Researcher: The target is N-acetylglutamate synthase from Anaerolineales.

Target sequence: MNPDKEIRFLPFQAEDQAAVKALILAGLAGHWGTLDLSLNPDLNDIGRSYAGAYFLVAWQGQTVVGTGALVPLSADTAQIVRMSVAAGLRRKGIGGQILARLCDHARLNGLQKIILETTATWQDVIEFYQTHGFRITHYQDGDAYFVLALSA

Starting minibinder: MEFEDLRDDPDYLAFLRFYRRPARLLYKLQAAFKNGDRDYEEIEDLFESFFERLREMRRYFPGRDGPDFEEFRRLFAKALDLYAAFQWRRFADQ

Backbone model:
Amino acid sequence: MNPDKEIRFLPFQAEDQAAVKALILAGLAGHWGTLDLSLNPDLNDIGRSYAGAYFLVAWQGQTVVGTGALVPLSADTAQIVRMSVAAGLRRKGIGGQILARLCDHARLNGLQKIILETTATWQDVIEFYQTHGFRITHYQDGDAYFVLALSA
Amino acid sequence: MEFEDLRDDPDYLAFLRFYRRPARLLYKLQAAFKNGDRDYEEIEDLFESFFERLREMRRYFPGRDGPDFEEFRRLFAKALDLYAAFQWRRFADQ
């Protein structure tokens, strides 16, 4: 058994701060070509910003390889934000495993739907969410908005 | 920078929820500028959307004249600088 190759999924812990922030910012830089820290104040102290939310971190050995957060918006609805997978590890199912765990968490807590938005021109990301049962509800501000109804 | 004093304030939590929309639009505009995007009609539409999101954000928060909205002013200033940069580029393209 080689545990360093196994992907483990754990809730965010304070010691993860620097590695998690670095992964998310690297993904943004890859997509946008810019790193403007003033536009991501939630990443300056993730534990405080996502207190009361479910922030999941994916690990391969001692390396952070993915993230995703489920943020409650109301008694029946949560939002997924900060989905990220390390560039060299995409298309290996890590994103799907994070998403499945966030959805399972929402179901266990009695939520009835999950929403999210992503850039409308990012076809692979749109197809990823559609493959996992998300449906586009509308487009706004260059984003596609999605809903997933959580069945009992 | 910490938002510790405001973290449990219901209006501050609403601010965090509304902050993401204008921030995402500004990212798109910054990327468009850096990448040399010349679709000026689309760029103007994105700026229009950005300023509408800022007006919504401002109207939502009680105490909108207080110093705790420095991030609002920062976003506004960044957007004005970028808009001017796009206008100069558009003028130069004529």

Modeller: All the structures and effects we discuss are computer predictions, not measurements.

Researcher: What does Y27L do to the starting design, our template?

Modeller: The binder's Tyr27, in helix 2, rests against the target's Trp32 and Leu39 and hydrogen bonds to Asn40 and the backbone of Asp36. The change is computed to be unfavorable, so the template stays. The variant has no reliable placement on the target, which leaves its contacts unknown. Leucine lacks both the ring and the hydroxyl, so it probably cannot replace tyrosine's combination of packing and hydrogen bonding.

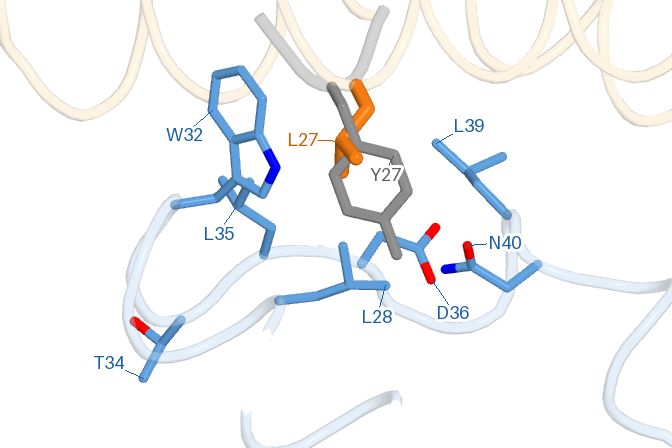
Y27L near the target's Trp32, Asp36, Leu39 and Asn40, with the old side chain gray, the new one orange and target residues blue. Each close-up shows one of several predicted models, with close polar atoms joined by dashes; some don't hold up in repeat predictions, and the text doesn't count them.

Researcher: How about L25E, in the same helix?

Modeller: Leu25 lies against the target's Asp141. Glutamate there is computed to be strongly unfavorable and is dropped. The prediction settles on no dependable binding position. A likely cause is repulsion, since the change puts a negative charge beside an acidic target residue.

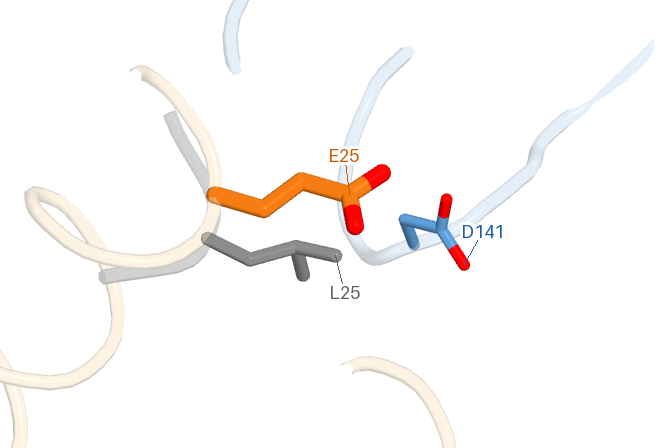
L25E beside the target's Asp141, with the variant overlaid on the template's pose.

Researcher: What happens with M1Y, at the binder's N-terminus?

Modeller: Met1 sits in a loop and has no consistent contact with the target. The variant is computed to be about neutral, and the template keeps methionine. Tyrosine finds no lasting partner either, which probably explains the indifference, although the binder's Leu13 now touches the target's Val71.

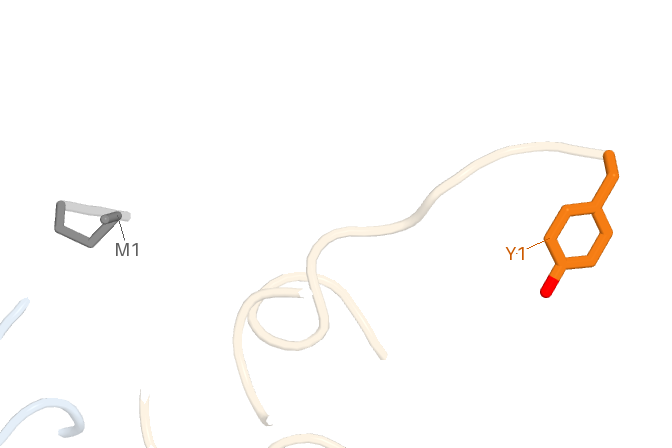
M1Y, with the old binder overlaid on the new pose and no target residue near enough to show.

Researcher: K28R swaps one positive side chain for another. What is the lysine doing?

Modeller: From helix 2, it leans on the target's Trp32, hydrogen bonds to the backbone of Asp141 and Gly142, and forms a salt bridge with Asp143. The change is computed to be favorable, and this variant becomes the template. Arginine keeps those interactions and also packs against Gly142, though the binder's Ala31 loses touch with Trp32. Its broad, flat guanidinium group plausibly suits a site that offers backbone oxygens, a carboxylate and an aromatic ring together.

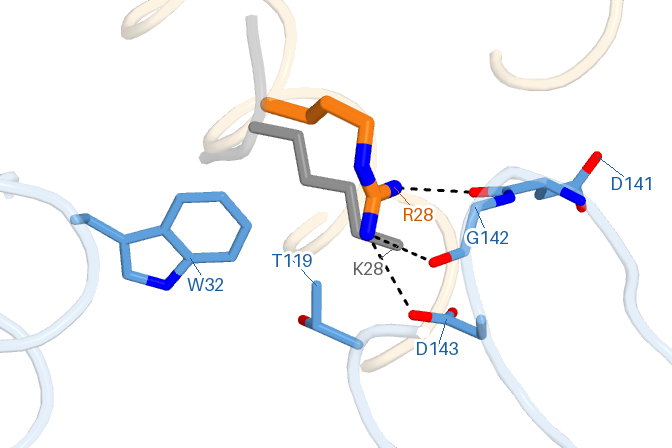
K28R among the target's Trp32, Thr119, Asp141, Gly142 and Asp143.

Researcher: And E2P on that template?

Modeller: Glu2 is in the binder's opening loop, with no regular target partner. Proline is computed to be unfavorable by a wide margin, so Glu2 stays. The variant cannot be placed with confidence, and the contacts don't explain why. Proline might disturb the backbone leading into helix 1, but that is a guess.

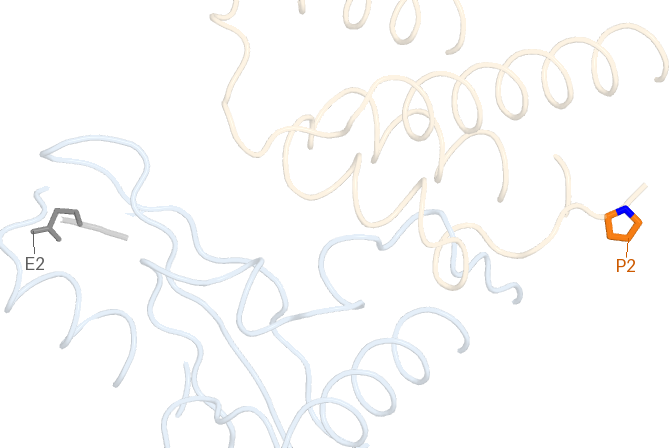
E2P overlaid on the template's pose, with no target residue within drawing range.

Researcher: What about L25M, where leucine meets the target's Asp141?

Modeller: This one is computed to be unfavorable and is set aside. Methionine still touches Asp141, but the binder's Tyr19 and Lys78 lose their hydrogen bonds to the target's Ser38. The binder's Arg20 also moves away from the like-charged Arg82 of the target. Since even an uncharged replacement falls short, leucine's branched shape may help seat the helix, with glutamate adding a charge penalty on top.

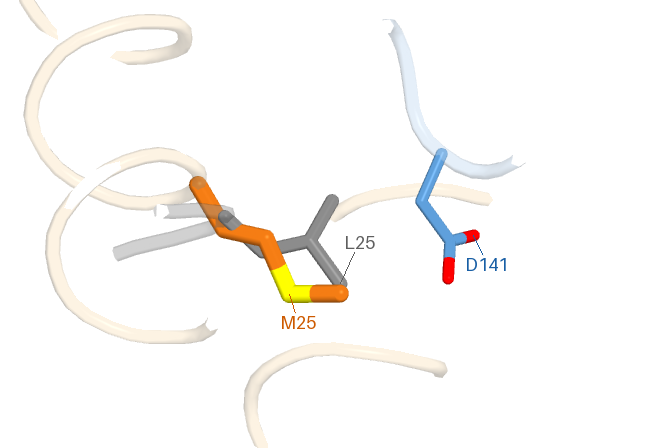
L25M next to the target's Asp141.

Researcher: How does L13Y fare?

Modeller: Leu13, early in helix 2, only grazes the target's Ser49 and Ala51. Tyrosine is computed to be favorable and joins Arg28 in the template. It hydrogen bonds to the backbone of the target's Ala51, Gly52 and Ala53, and packs against Val71 and Pro72. The longer side chain appears to bridge a gap, bringing a hydroxyl to the exposed loop backbone and a ring to the nonpolar patch beside it.

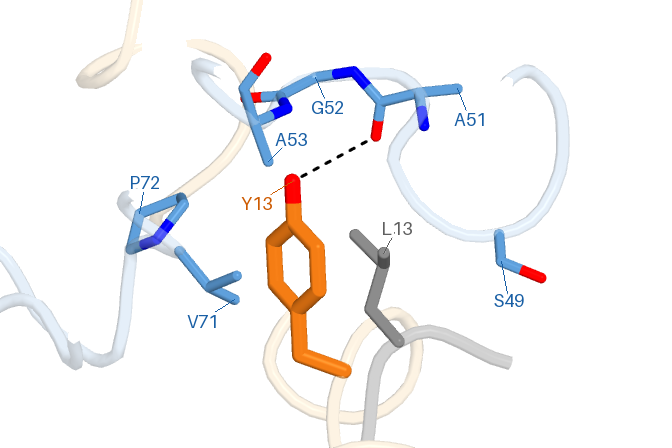
L13Y with the target's Ser49, Ala51, Gly52, Ala53, Val71 and Pro72.

Researcher: F18Y adds a hydroxyl in that same helix. What follows?

Modeller: Phe18 makes no sustained contact with the target. The variant is computed to be unfavorable, and phenylalanine remains. Tyr18 doesn't engage the target either, while the binder's Tyr13 loses its hydrogen bond to Gly52 and Tyr27 comes away from Asp36. Any effect seems indirect, perhaps through the binder's own packing.

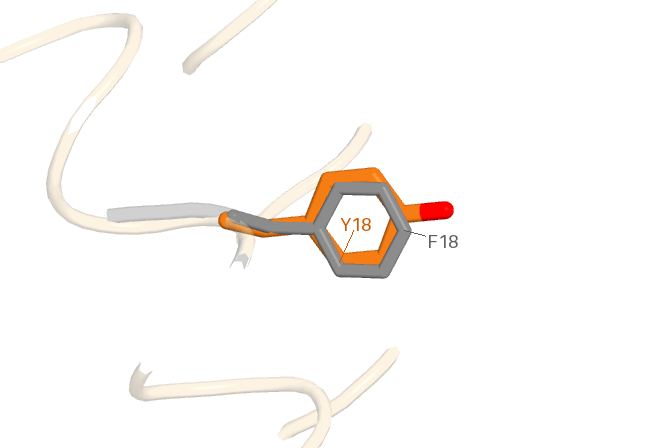
F18Y, with no target residue close enough to appear.

Researcher: What does Y27L do now that the template carries Arg28 and Tyr13?

Modeller: Here Tyr27 packs against the target's Trp32, Leu35, Asp36 and Leu39, and hydrogen bonds to Asn40 and the Asp36 backbone. In this setting the change is computed to be heavily unfavorable, so tyrosine is retained. Leucine holds on to Trp32 alone. That supports the idea that the site needs a side chain long enough to span the patch and polar at its tip.

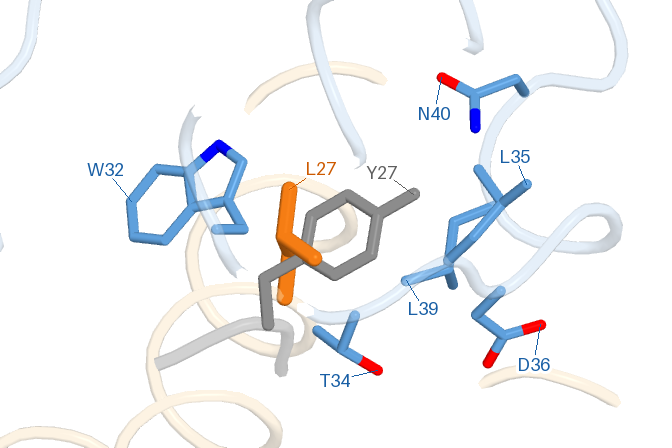
Y27L facing the target's Trp32, Leu35, Asp36, Leu39 and Asn40.

Researcher: And R24L, one helical turn earlier?

Modeller: Arg24 forms salt bridges with the target's Glu117 and Asp143, and also packs against the latter. The computed effect is large and unfavorable, leaving the template as it is. No trustworthy pose emerges. Leucine presumably leaves these carboxylates facing a greasy side chain where they had a positive partner.

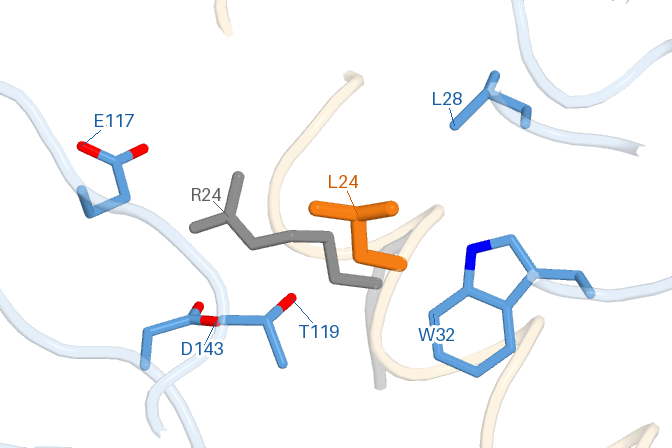
R24L near the target's Trp32, Glu117, Thr119 and Asp143.

Researcher: What do the old residues touch in R17Y/A23V/S49A, and how does the combination do?

Modeller: In helix 2, Arg17 lies on the target's Leu73 and Ala23 just brushes Leu39. The binder's Ser49, in helix 3, hydrogen bonds to the target's Asp141. Together the changes are computed to be favorable, and all three enter the template.

Tyr17 covers Leu73 and Gln79, Val23 packs against Leu39, and Ala49 scarcely reaches Asp141. Elsewhere, the binder's Phe3 meets Pro41, and its Arg7 and Tyr12 engage the target's own Ser49. Some polar links go, including those from the binder's Tyr13 to Ala51, Arg21 to Glu117 and Gln30 to Asp36. Fuller packing may outweigh these losses, but no single change can be given the credit.

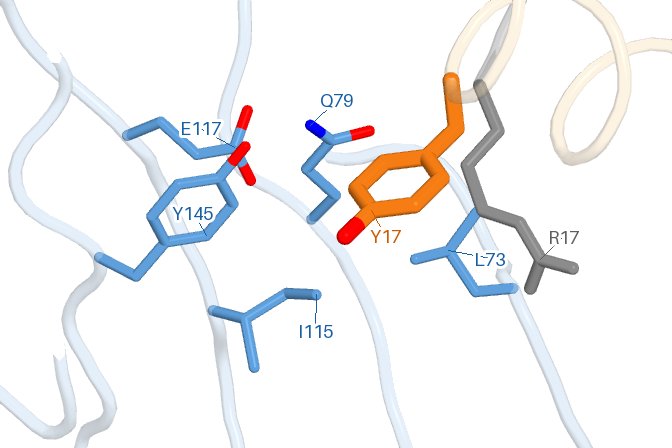
R17Y with the target's Leu73, Gln79, Ile115, Glu117 and Tyr145.

Researcher: How about D8Y/L16Y/Y27I?

Modeller: Asp8, in a binder loop, skims the target's Arg48, and Leu16, in helix 2, rests on Asp42. Tyr27 lies against Trp32, Leu35 and Leu39 and hydrogen bonds to Asn40. The set is computed to be sharply unfavorable, and none of it is kept.

Tyr8 has no stable partner, and Tyr16 only brushes the target around Asp42 and Tyr50. Ile27 retains Trp32 and Leu39 but gives up Leu35 and Asn40. The binder's Arg7 and Tyr12 also let go of the target's Ser49, and gains such as Gln30 bonding to Asp36 don't compensate. The Y27L results make position 27 a suspect, though the other changes may contribute.

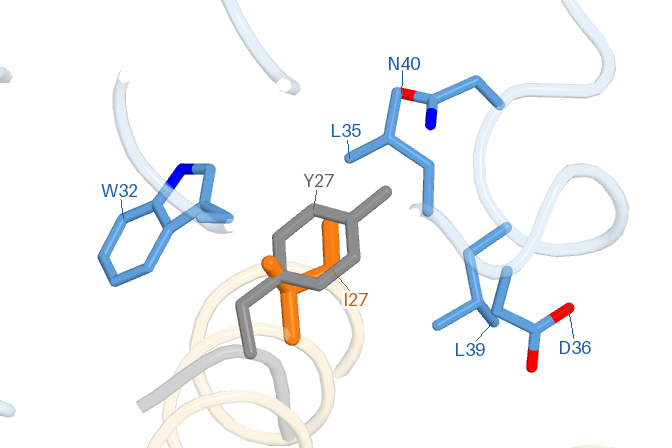
Y27I among the target's Trp32, Leu35, Asp36, Leu39 and Asn40.

Researcher: What comes of R24H/Y27G/A31F, all in helix 2?

Modeller: Arg24 pairs with the target's Glu117 and Asp143, Tyr27 spans the patch from Trp32 to Asn40, and Ala31 is again touching Trp32. This variant is computed to be very unfavorable and is discarded. Its position on the target is too uncertain to read contacts from. Histidine is shorter than arginine and mostly uncharged, and glycine removes the ring while tending to loosen a helix. Either could account for the result, so it says little about Phe31.

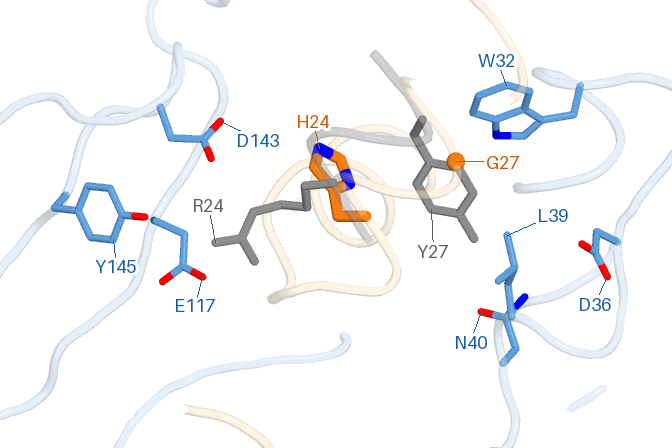
Y27G and R24H near the target's Trp32, Leu39, Asn40, Glu117 and Asp143.

Researcher: And Y12S/Y27M/R28H?

Modeller: Tyr12, in helix 2, packs against and hydrogen bonds to the target's Ser49, and Tyr27 has the contacts just described. Arg28 packs on Trp32 and Gly142, forms its salt bridge with Asp143, and hydrogen bonds to Thr119 and the backbone of Asp141 and Gly142. The combination is computed to be unfavorable, so the template stands.

The binder shifts on the target. Ser12 makes only glancing contact, and Met27 keeps Trp32 and Leu39 without Leu35 or Asn40. His28 stays in the same site, but has only a hydrogen bond to Asp143 and no longer bonds to Thr119 or Asp141. The binder's Phe3 and Arg7 lose their packing, while its Arg20 gains a salt bridge to Glu117. Weakened anchors along the helix seem the likely cause, though their shares can't be separated.

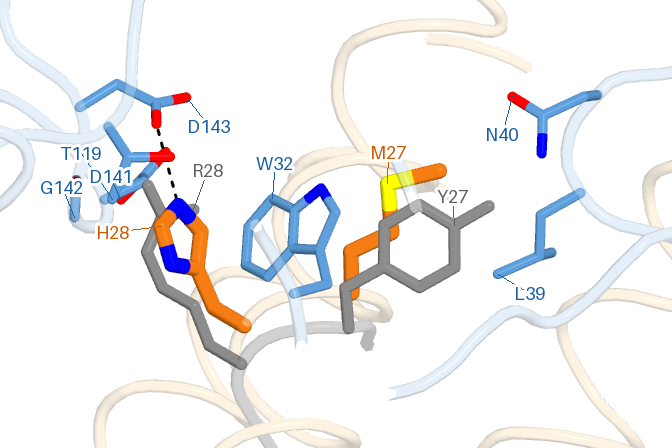
R28H and Y27M with the target's Trp32, Leu39, Asn40, Thr119, Gly142 and Asp143.

Researcher: What does L46Y do, in helix 3?

Modeller: Leu46 has no persistent contact with the target. The change is computed to make essentially no difference and is not adopted. Tyrosine does reach the target's Asp141, but a touch at the rim of the interface apparently adds little.

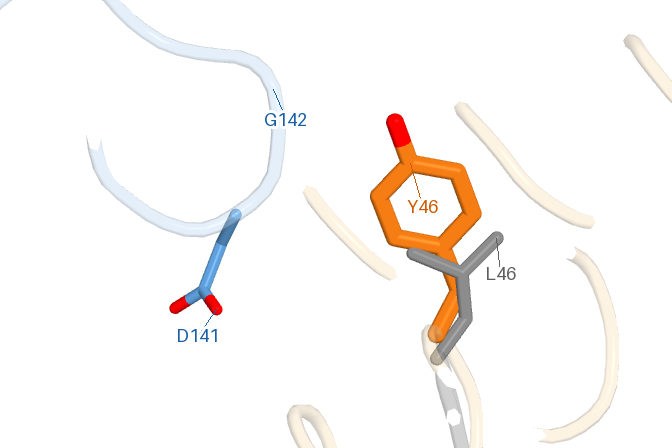
L46Y beside the target's Asp141 and Gly142.

Researcher: Which design comes out best overall?

Modeller: The template carrying L13Y/R17Y/A23V/K28R/S49A. It is computed to be far more favorable than the starting design, and its interface is predicted with confidence.

Final sequence: MEFEDLRDDPDYYAFLYFYRRPVRLLYRLQAAFKNGDRDYEEIEDLFEAFFERLREMRRYFPGRDGPDFEEFRRLFAKALDLYAAFQWRRFADQ

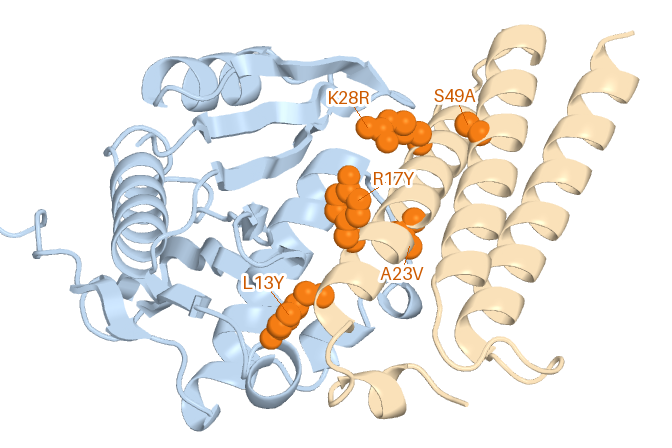
The final complex, with the target pale blue, the binder pale orange and the side chains that differ from the start as orange spheres.

Researcher: So what does this target want from a binder?

Modeller: The predictions favor a long helix 2 that matches several neighboring patches. Toward the acidic region of the target's Glu117, Asp141 and Asp143, they favor long, positive side chains at binder positions 24 and 28, with arginine preferred to lysine at 28. Leucine suits position 25, and the binder's Arg53 adds a salt bridge to Asp141.

Tyrosine is favored at 27, where it covers the target's Trp32, Leu35 and Leu39 and bonds to Asn40. It is also favored at 13, where it joins packing on Val71 and Pro72 to hydrogen bonds with the backbone around Gly52. Tyr17 on Leu73 and Val23 on Leu39 extend the packing, though they are supported only as a group with Ala49.

The predictions argue against removing the charge at 24, putting an acid beside Asp141, or replacing Tyr27 with a nonaromatic residue. Positions away from the target need care too, since proline at 2 and tyrosine at 18 are both computed to be unfavorable. Extra bulk appears to help when it fills a gap with matching chemistry, and to offer little when it merely reaches the edge.